A glutamate sat just past the end of a helix on the target, a GST N-terminal domain-containing protein from the Parcubacteria group, offering a negative charge to the nanobody modelled against it. The site ran along that helix, through the following loop and onto a strand. Every structure and every change in binding described here was computed, and none was measured.

Target sequence: MLTLYLQPFCHYCERVLRFISEHELSVHTKDISREASVATELIALGGKRQVPYLIDETAGVSMYESADIIEYLKTHYVH

Starting nanobody: DVQLQASGGGSVQAGGSLRLSCVASQNIDDNIQMGWYRQVPGSQRERVALIFAWLIEYAGSVEGRFTISRDNAKNSIYLQMNNLKPEDSAVYYCRAIIGGSYWGQGTQVTVSS

This is the structural model for those sequences.
């Protein structure tokens, strides 16, 4: 299961969303601006309040940085 | 498992408008990728509109004429289609991507010149 932490009007988050939509990938999103608990969850998992942040629960992989996220998705989920 | 019910298709003359509706069987929210697709016989389904979080995208052929929207309280997305052209005639489908890909039944849109 893929989860992407994001917030509205984040340019880098939007780049990741466009890639996901282009390749029709199944990615759950969590908006850190909607609830404080989501932002707290992000900090606990990644160590900082920064978006975008991707978790691949199945692979046990997580990362910041939109460029790294896009490359990861491209390599592992796009054929 | 998500069930989607699309409605609102019909026949109109060119220049007319139609509003499509798609109701989901479970709660939908801004975090679910949803969209409208269309298909003419003999062609693959074409994505015409997408809504995913705050991201809204359109196919170039419909941009400026179609508007996708979401009403989470009604578990619905909509497609407002204005200034319709004969080439917009197709069966329209709504789709949700949530753990898998789910499609509504088609609704026919027919635009006569």
């Amino acid at each position: 299961m893929l989860t992407l932490y994001l917030q509205p009007f984040c340019h880098y988050c939007e780049r990741v969303l466009r890639f996901i939509s282009e390749h029709e990938l199944s990615v759950h999103t969590k908006d850190i601006s909607r609830e404080a608990s989501v932002a707290t969850e992000l900090i606990a998992l990644g160590g900082k309040r920064q978006v975008p942040y991707l978790i691949d629960e199945t692979a046990g992989v997580s990362m910041y940085e939109s460029a790294d996220i896009i490359e990861y998705l491209k390599t592992h989920y796009v054929h | 498992d998500v069930q989607l019910q699309a409605s609102g298709g019909g026949s109109v003359q060119a220049g007319g408008s139609l509003r499509l509706s798609c109701v989901a069987s479970q709660n939908i929210d801004d975090n679910i990728q949803m969209g409208w697709y269309r298909q003419v016989p003999g062609s693959q389904r074409e994505r015409v509109a997408l809504i995913f979080a705050w991201l809204i995208e359109y196919a170039g052929s419909v941009e400026g004429r179609f508007t996708i929207s979401r009403d989470n309280a009604k578990n619905s997305i909509y497609l407002q289609m204005n200034n319709l052209k004969p080439e917009d005639s197709a069966v329209y489908y709504c789709r949700a991507i949530i753990g898998g890909s789910y499609w509504g039944q088609g609704t026919q849109v027919t635009v006569s010149s």

Residues are numbered sequentially along each chain, without an antibody numbering scheme. The glutamate was the target's Glu24, met by the binder's Tyr37 in the framework and Arg95 and Ile97 in CDR3. The binder's CDR2 lay against the helix around Leu17, while CDR1 reached Thr29 on the strand and Arg34 beyond it. This design served as the first lead, and each mutant was built on, and compared with, the current lead.

In the mutant combining Phe52Gln, Leu55Pro, Gly99Arg and Gly100Pro, the binder's predicted hold on the target was far weaker. In CDR2, Phe52 had rested against the target's Leu17, Ile20 and Thr29, and Leu55 against Leu17 and Arg18. In CDR3, the Gly99 backbone had hydrogen-bonded to the target's Ser26, which Gly100 only grazed. The mutant could not be placed reliably, so its contacts were unknown. Lost hydrophobic surface and a stiffer backbone were both plausible causes.

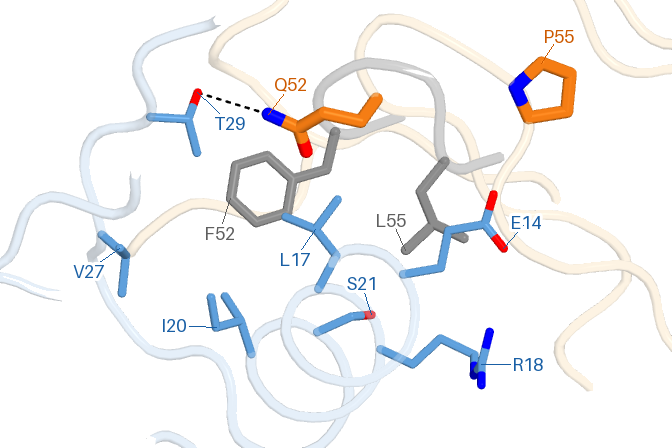
Phe52Gln and Leu55Pro are shown near the target's Leu17, Arg18, Ile20 and Thr29, with old side chains gray, new ones orange and target residues blue. Throughout, dashed lines are the polar contacts of just the one model drawn; a bond that most other predictions lack is treated as absent in the text.

Judged against the current lead, Phe52Leu, Arg95Gln, Ile97Val and Gly99Phe together conferred greatly diminished predicted binding. The binder's Arg95 had formed a salt bridge with the target's Glu24, and Ile97 had lain against Glu24 and Ser26. Glutamine has no charge, leucine and valine are smaller than the residues they replaced, and phenylalanine adds bulk where glycine had none. With no trustworthy complex to inspect, the loss could not be traced to any one of these.

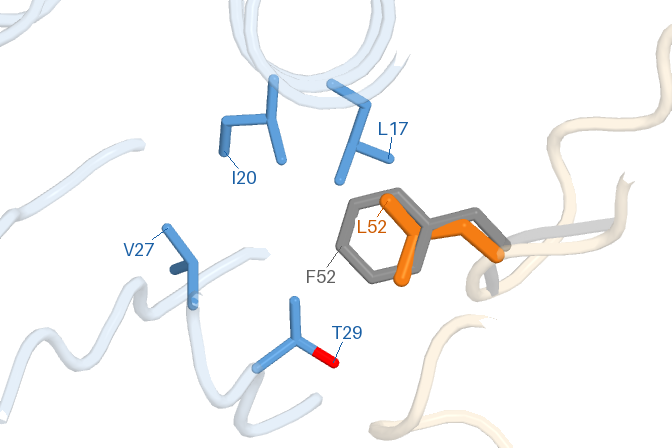
Phe52Leu is shown with the target's Leu17, Ile20, Val27 and Thr29.

The bottom line on Ile28Leu, Gln33Met, Ala53Gly and Glu57Lys was poorer predicted binding. In CDR1, position 28 made no lasting contact either way. Gln33 had touched the target's Ser21 and hydrogen-bonded to the Leu25 backbone, whereas Met33 nestled against Ile20, Ser21 and Glu24. In CDR2, Gly53 lost alanine's faint touch on Leu17, and Lys57 put a positive charge beside the target's Arg18 in place of a salt bridge. The binder's Arg47 gained a salt bridge with Glu24. The net result could not say which changes helped and which hurt.

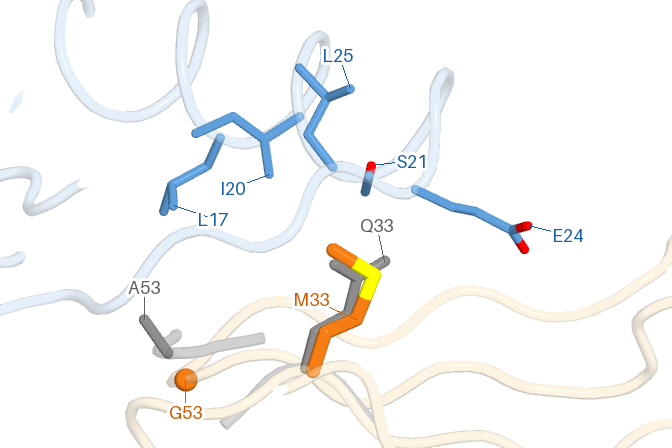
Gln33Met and Ala53Gly are shown with the target's Leu17, Ile20, Ser21, Glu24 and Leu25.

With Asp30Tyr, the binder's predicted affinity stayed about where it was. Asp30, in CDR1, had formed a salt bridge with the target's Arg34, and the tyrosine leaned against that arginine instead. Either the new packing made up for the lost charge pair, or neither contributed much. The lead kept its aspartate.

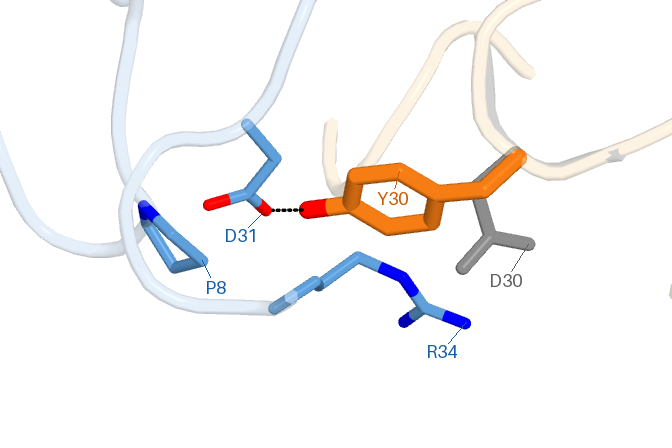
Asp30Tyr is shown with the target's Pro8, Asp31 and Arg34.

The binder carrying Arg95Phe underperformed the current lead in predicted binding. The CDR3 salt bridge to the target's Glu24 disappeared, and the phenylalanine found no lasting partner. The binder's Asn31 and Gln33 also lost their hydrogen bonds to the backbones of Thr29 and Leu25, although Glu57 gained packing against Arg18. An aromatic ring cannot balance a carboxylate, and the wider losses suggested that Arg95 had helped to hold the binder in position.

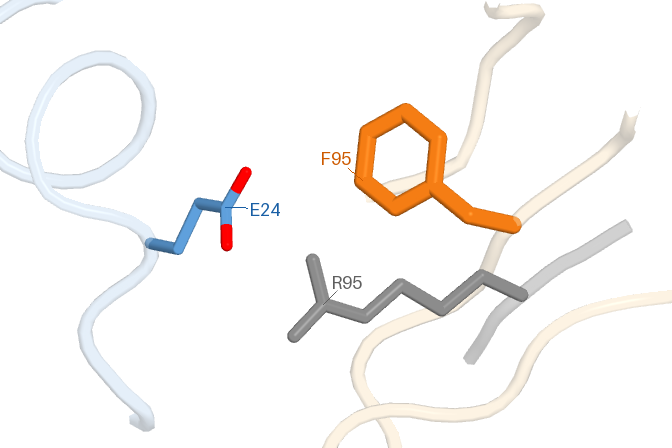
Arg95Phe is shown with the target's Glu24.

On the next prediction, Asp30Arg would make binding little different. The salt bridge with the target's Arg34 gave way to two arginines lying against each other, and the binder's Asn31 lost its hydrogen bond to the Thr29 backbone. Since even charge reversal was tolerated, the original pair probably mattered little, as is common when water can screen the charges. Asp30 again stayed.

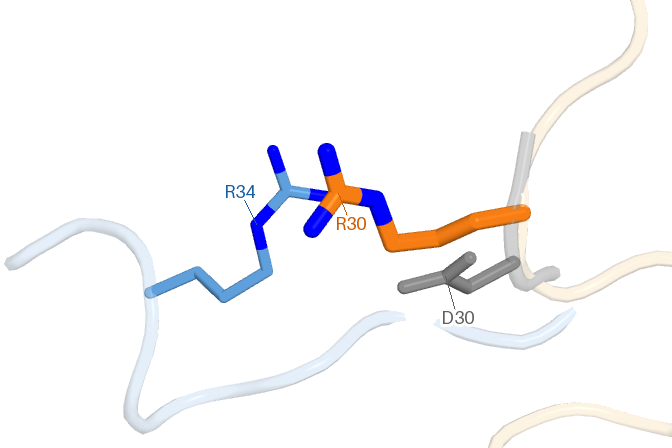
Asp30Arg is shown with the target's Arg34.

In the mutant with Leu50Phe, Trp54Ser, Leu55Met and Glu57Gln, all in CDR2, the modelled hold on the target was much weaker. Leu50 had sat against the target's Ser21, Leu55 against Leu17 and Arg18, and Glu57 had paired with Arg18. Trp54 had spread across Leu6, Gln7, Pro8, Cys13, Glu14 and Leu17. No dependable binding position emerged. Serine could hardly cover the surface that tryptophan had, which made it a natural suspect, but it was never tested alone.

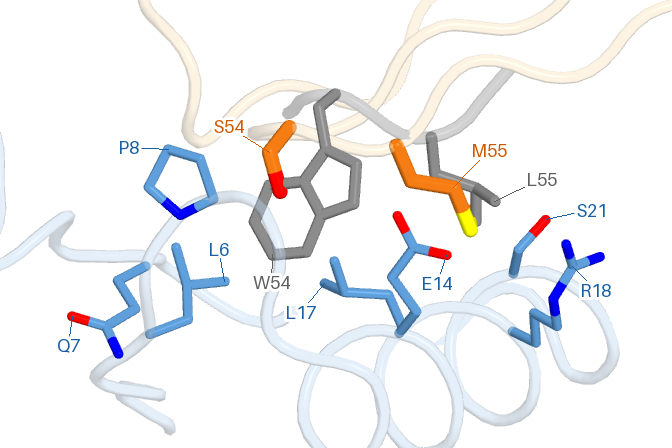
Trp54Ser and Leu55Met are shown with the target's Leu6, Gln7, Pro8, Glu14, Leu17, Arg18 and Ser21.

Set against the current lead, Gln33Met alone conferred improved predicted binding. This CDR1 position gave up its hydrogen bond to the target's Leu25 backbone and extended its packing from Ser21 to Ile20 and Glu24. The binder's Asn31 gained a backbone-to-backbone hydrogen bond with Thr29 and Arg47 a salt bridge with Glu24, while Trp54 lost touch with Glu14. A flexible, nonpolar side chain apparently suited the end of the helix better than an amide did. This mutant became the current lead, and it suggested that the earlier combination containing Met33 had been held back by its other substitutions.

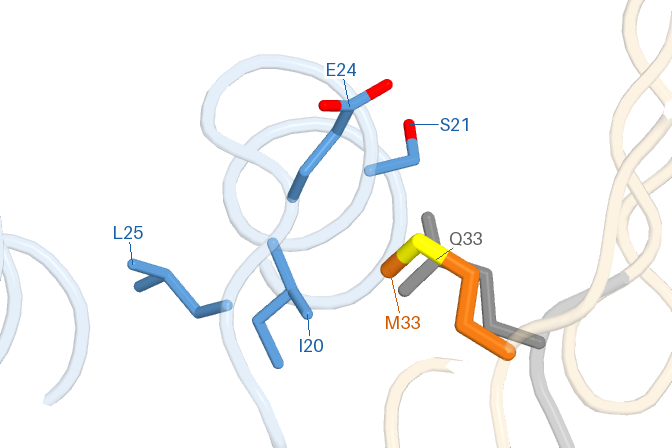
Gln33Met is shown with the target's Ile20, Ser21, Glu24 and Leu25.

For Asn31Glu, Glu57Asp, Arg95Ser and Ile97Phe, the bottom line was much poorer predicted binding. In the lead, Asn31 was hydrogen-bonded to the target's Thr29, Glu57 reached Arg18 and Ser21, and Arg95 and Ile97 met Glu24. The mutant's position was too uncertain to read new contacts. Removing Arg95 had been costly before and may have been again, though the other substitutions could have contributed.

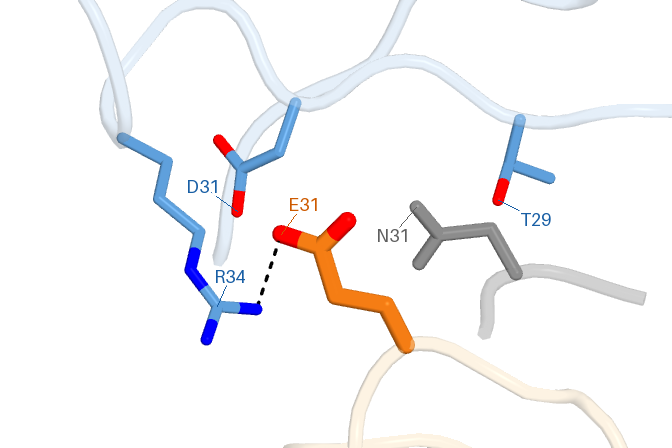
Asn31Glu is shown with the target's Thr29, Asp31 and Arg34.

With Asn31His, Ala53Gly, Glu57Asp and Arg95Tyr, predicted affinity fell sharply. Once more the binder's partners for the target's Thr29 and Glu24 were replaced together. Aspartate also shortened the reach toward Arg18, and glycine removed a methyl group that had brushed Leu17 and Thr29. No convincing complex was obtained, so these effects could not be separated.

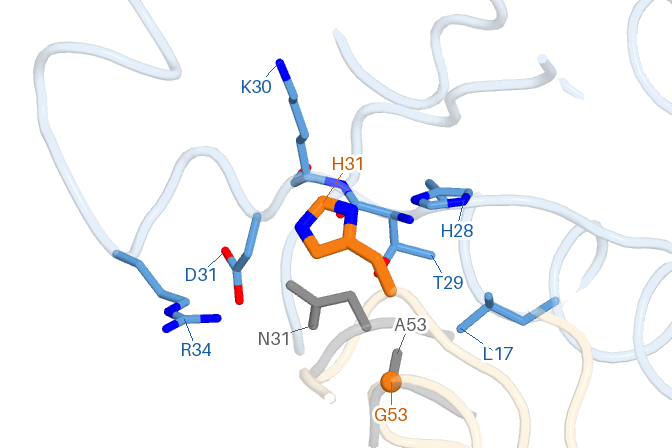
Asn31His and Ala53Gly, laid onto the earlier design's pose, are shown with the target's Leu17, His28, Thr29, Lys30 and Arg34.

The binder carrying Ala53Pro fell far short of the current lead in predicted binding. The alanine had only skimmed the target's Leu17 and Thr29, and the mutant had no reliable placement, so contacts did not explain the loss. Proline restricts the backbone, and in this sequence it may have unsettled CDR2 between Phe52 and Trp54.

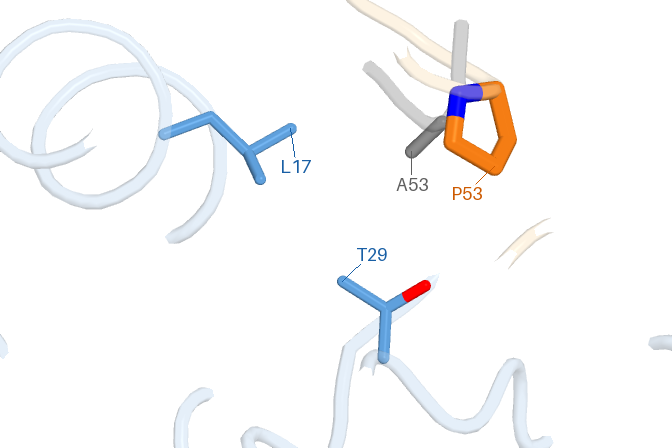
Ala53Pro, laid onto the earlier design's pose, is shown with the target's Leu17 and Thr29.

By the prediction, Asn31Asp, Glu57Thr, Ile97Tyr and Gly99Arg would together make binding far weaker. The original binder residues had engaged the target's Thr29, Arg18, Glu24 and Ser26, respectively, so the changes spanned all three CDRs. Aspartate lacks asparagine's side-chain hydrogen-bond donor, and tyrosine and arginine might have crowded the target's loop. These remained guesses, because the mutant's placement was unresolved.

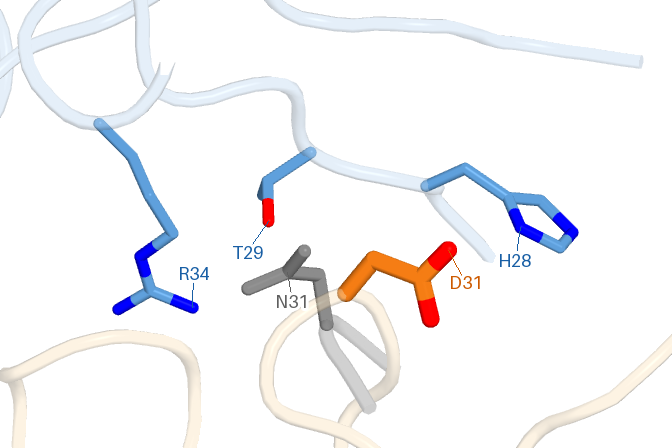
Asn31Asp is shown with the target's His28, Thr29 and Arg34.

In the mutant with Met33Gln, Phe52Trp, Glu57Leu and Ile98Leu, the computed hold on the target was weaker. Gln33 kept only the contact with Ser21, while Trp52 covered the same target residues as phenylalanine. Leu57 hardly reached Arg18 or Ser21, and Leu98 in CDR3 drew back from His28. The binder's Trp54 gained contact with Phe9 and Glu14, and Leu55 with Glu14, but Tyr37 and Arg47 lost their bonds to Glu24, and Asn31 its backbone pairing with Thr29. Undoing the methionine probably accounted for part of the decline.

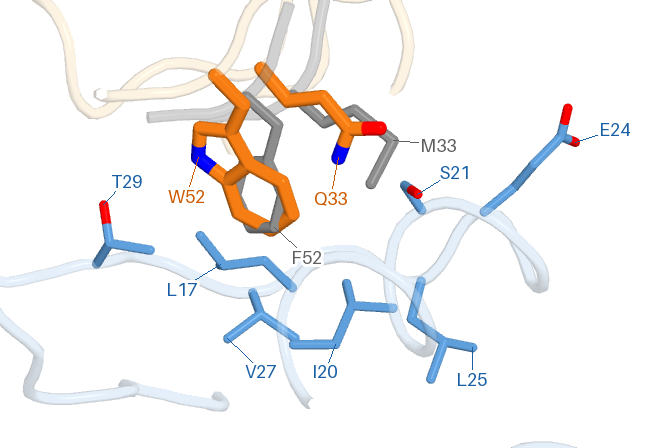
Phe52Trp and Met33Gln are shown with the target's Leu17, Ile20, Ser21, Glu24, Leu25, Val27 and Thr29.

Compared with the current lead, Glu57Arg conferred no appreciable change in predicted binding. This CDR2 position lost its salt bridge with the target's Arg18 and now faced it with a like charge. However, it kept the hydrogen bond to Ser21 and formed a salt bridge with Glu22, as did the binder's Arg47. With both charges available on the helix, one pairing seemed to replace another, which also cautioned against blaming charge alone for the earlier Lys57 combination. The lead was unchanged.

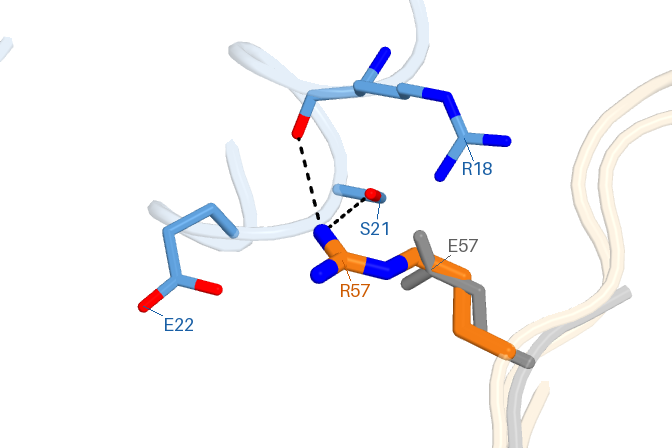
Glu57Arg is shown with the target's Arg18, Ser21 and Glu22.

The bottom line on Ala53Pro, Ile56Pro, Glu57Arg and Ile98Arg was improved predicted binding. Pro53 pressed against the target's Leu17, while Pro56, like the isoleucine before it, made no lasting contact. Arg57 lay along Arg18 despite their like charges, and Arg98 left His28 and just brushed Ser26. The binder's Arg47 moved its hydrogen bond from the Ser21 backbone to that of Glu22 and added a salt bridge to Glu22. Asn31 traded its packing and backbone pairing with Thr29 for contact with His28.

All four substitutions entered the current lead. Alone, Ala53Pro had been strongly unfavorable and Glu57Arg neutral, so context evidently mattered. The prolines may jointly have favored a suitable CDR2 shape, but no single substitution could be credited.

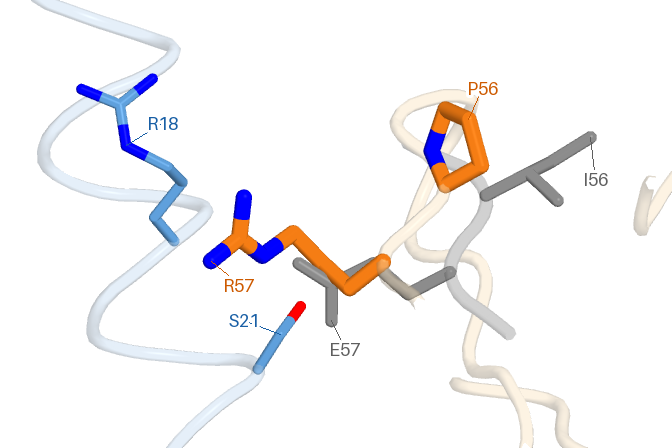
Glu57Arg and Ile56Pro are shown with the target's Arg18 and Ser21.

With Ile97Asn, the predicted affinity fell. Isoleucine had rested against the target's Glu24, which asparagine scarcely reached, and the binder's Gly99 lost its backbone hydrogen bond to Ser26. Glutamate has a nonpolar stretch below its charged tip, and a branched hydrophobic neighbor probably fitted there while steadying CDR3. Ile97 was retained.

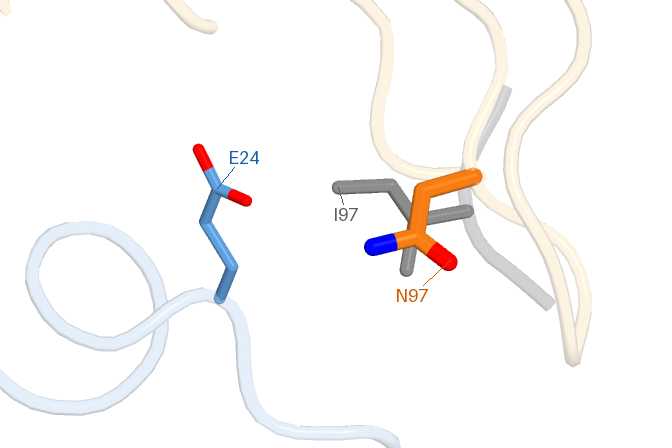
Ile97Asn is shown with the target's Glu24.

The best design overall carried Gln33Met, Ala53Pro, Ile56Pro, Glu57Arg and Ile98Arg. It was predicted to bind far better than the starting nanobody, with a confidently modelled interface.

Final nanobody: DVQLQASGGGSVQAGGSLRLSCVASQNIDDNIMMGWYRQVPGSQRERVALIFPWLPRYAGSVEGRFTISRDNAKNSIYLQMNNLKPEDSAVYYCRAIRGGSYWGQGTQVTVSS

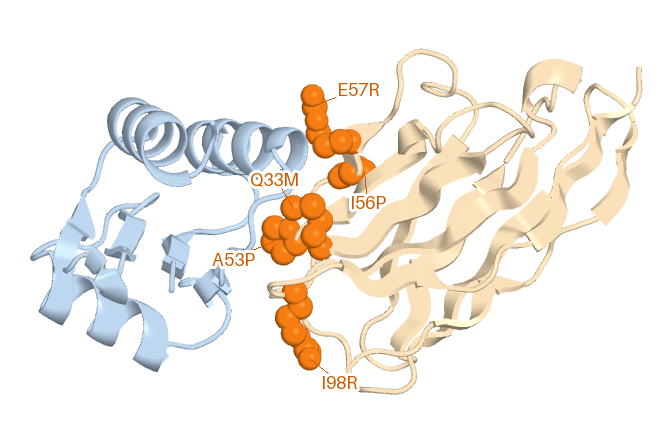
The whole final complex is shown with the target pale blue, the binder pale orange and the side chains that differ from the start as orange spheres.

The predictions favored a binder that surrounded the target's Glu24 with both charge and nonpolar packing. Single substitutions supported arginine at binder position 95, isoleucine at 97 and methionine at 33, with Tyr37 and Arg47 supplying further polar contacts. Along the helix, the favored design laid hydrophobic Leu50, Phe52, Trp54 and Leu55 over the surface around the target's Leu17, Ile20 and Ser21, while Asn31 and the Gly99 backbone hydrogen-bonded to Thr29 and Ser26. These positions were changed only in groups, so their individual needs were less certain.

Positions 30 and 57, facing the target's Arg34 and Arg18, tolerated either charge. The predictions argued against removing the positive charge at 95, placing a polar amide at 33 or 97, replacing several contact residues at once, and introducing Pro53 without the substitutions that accompanied it.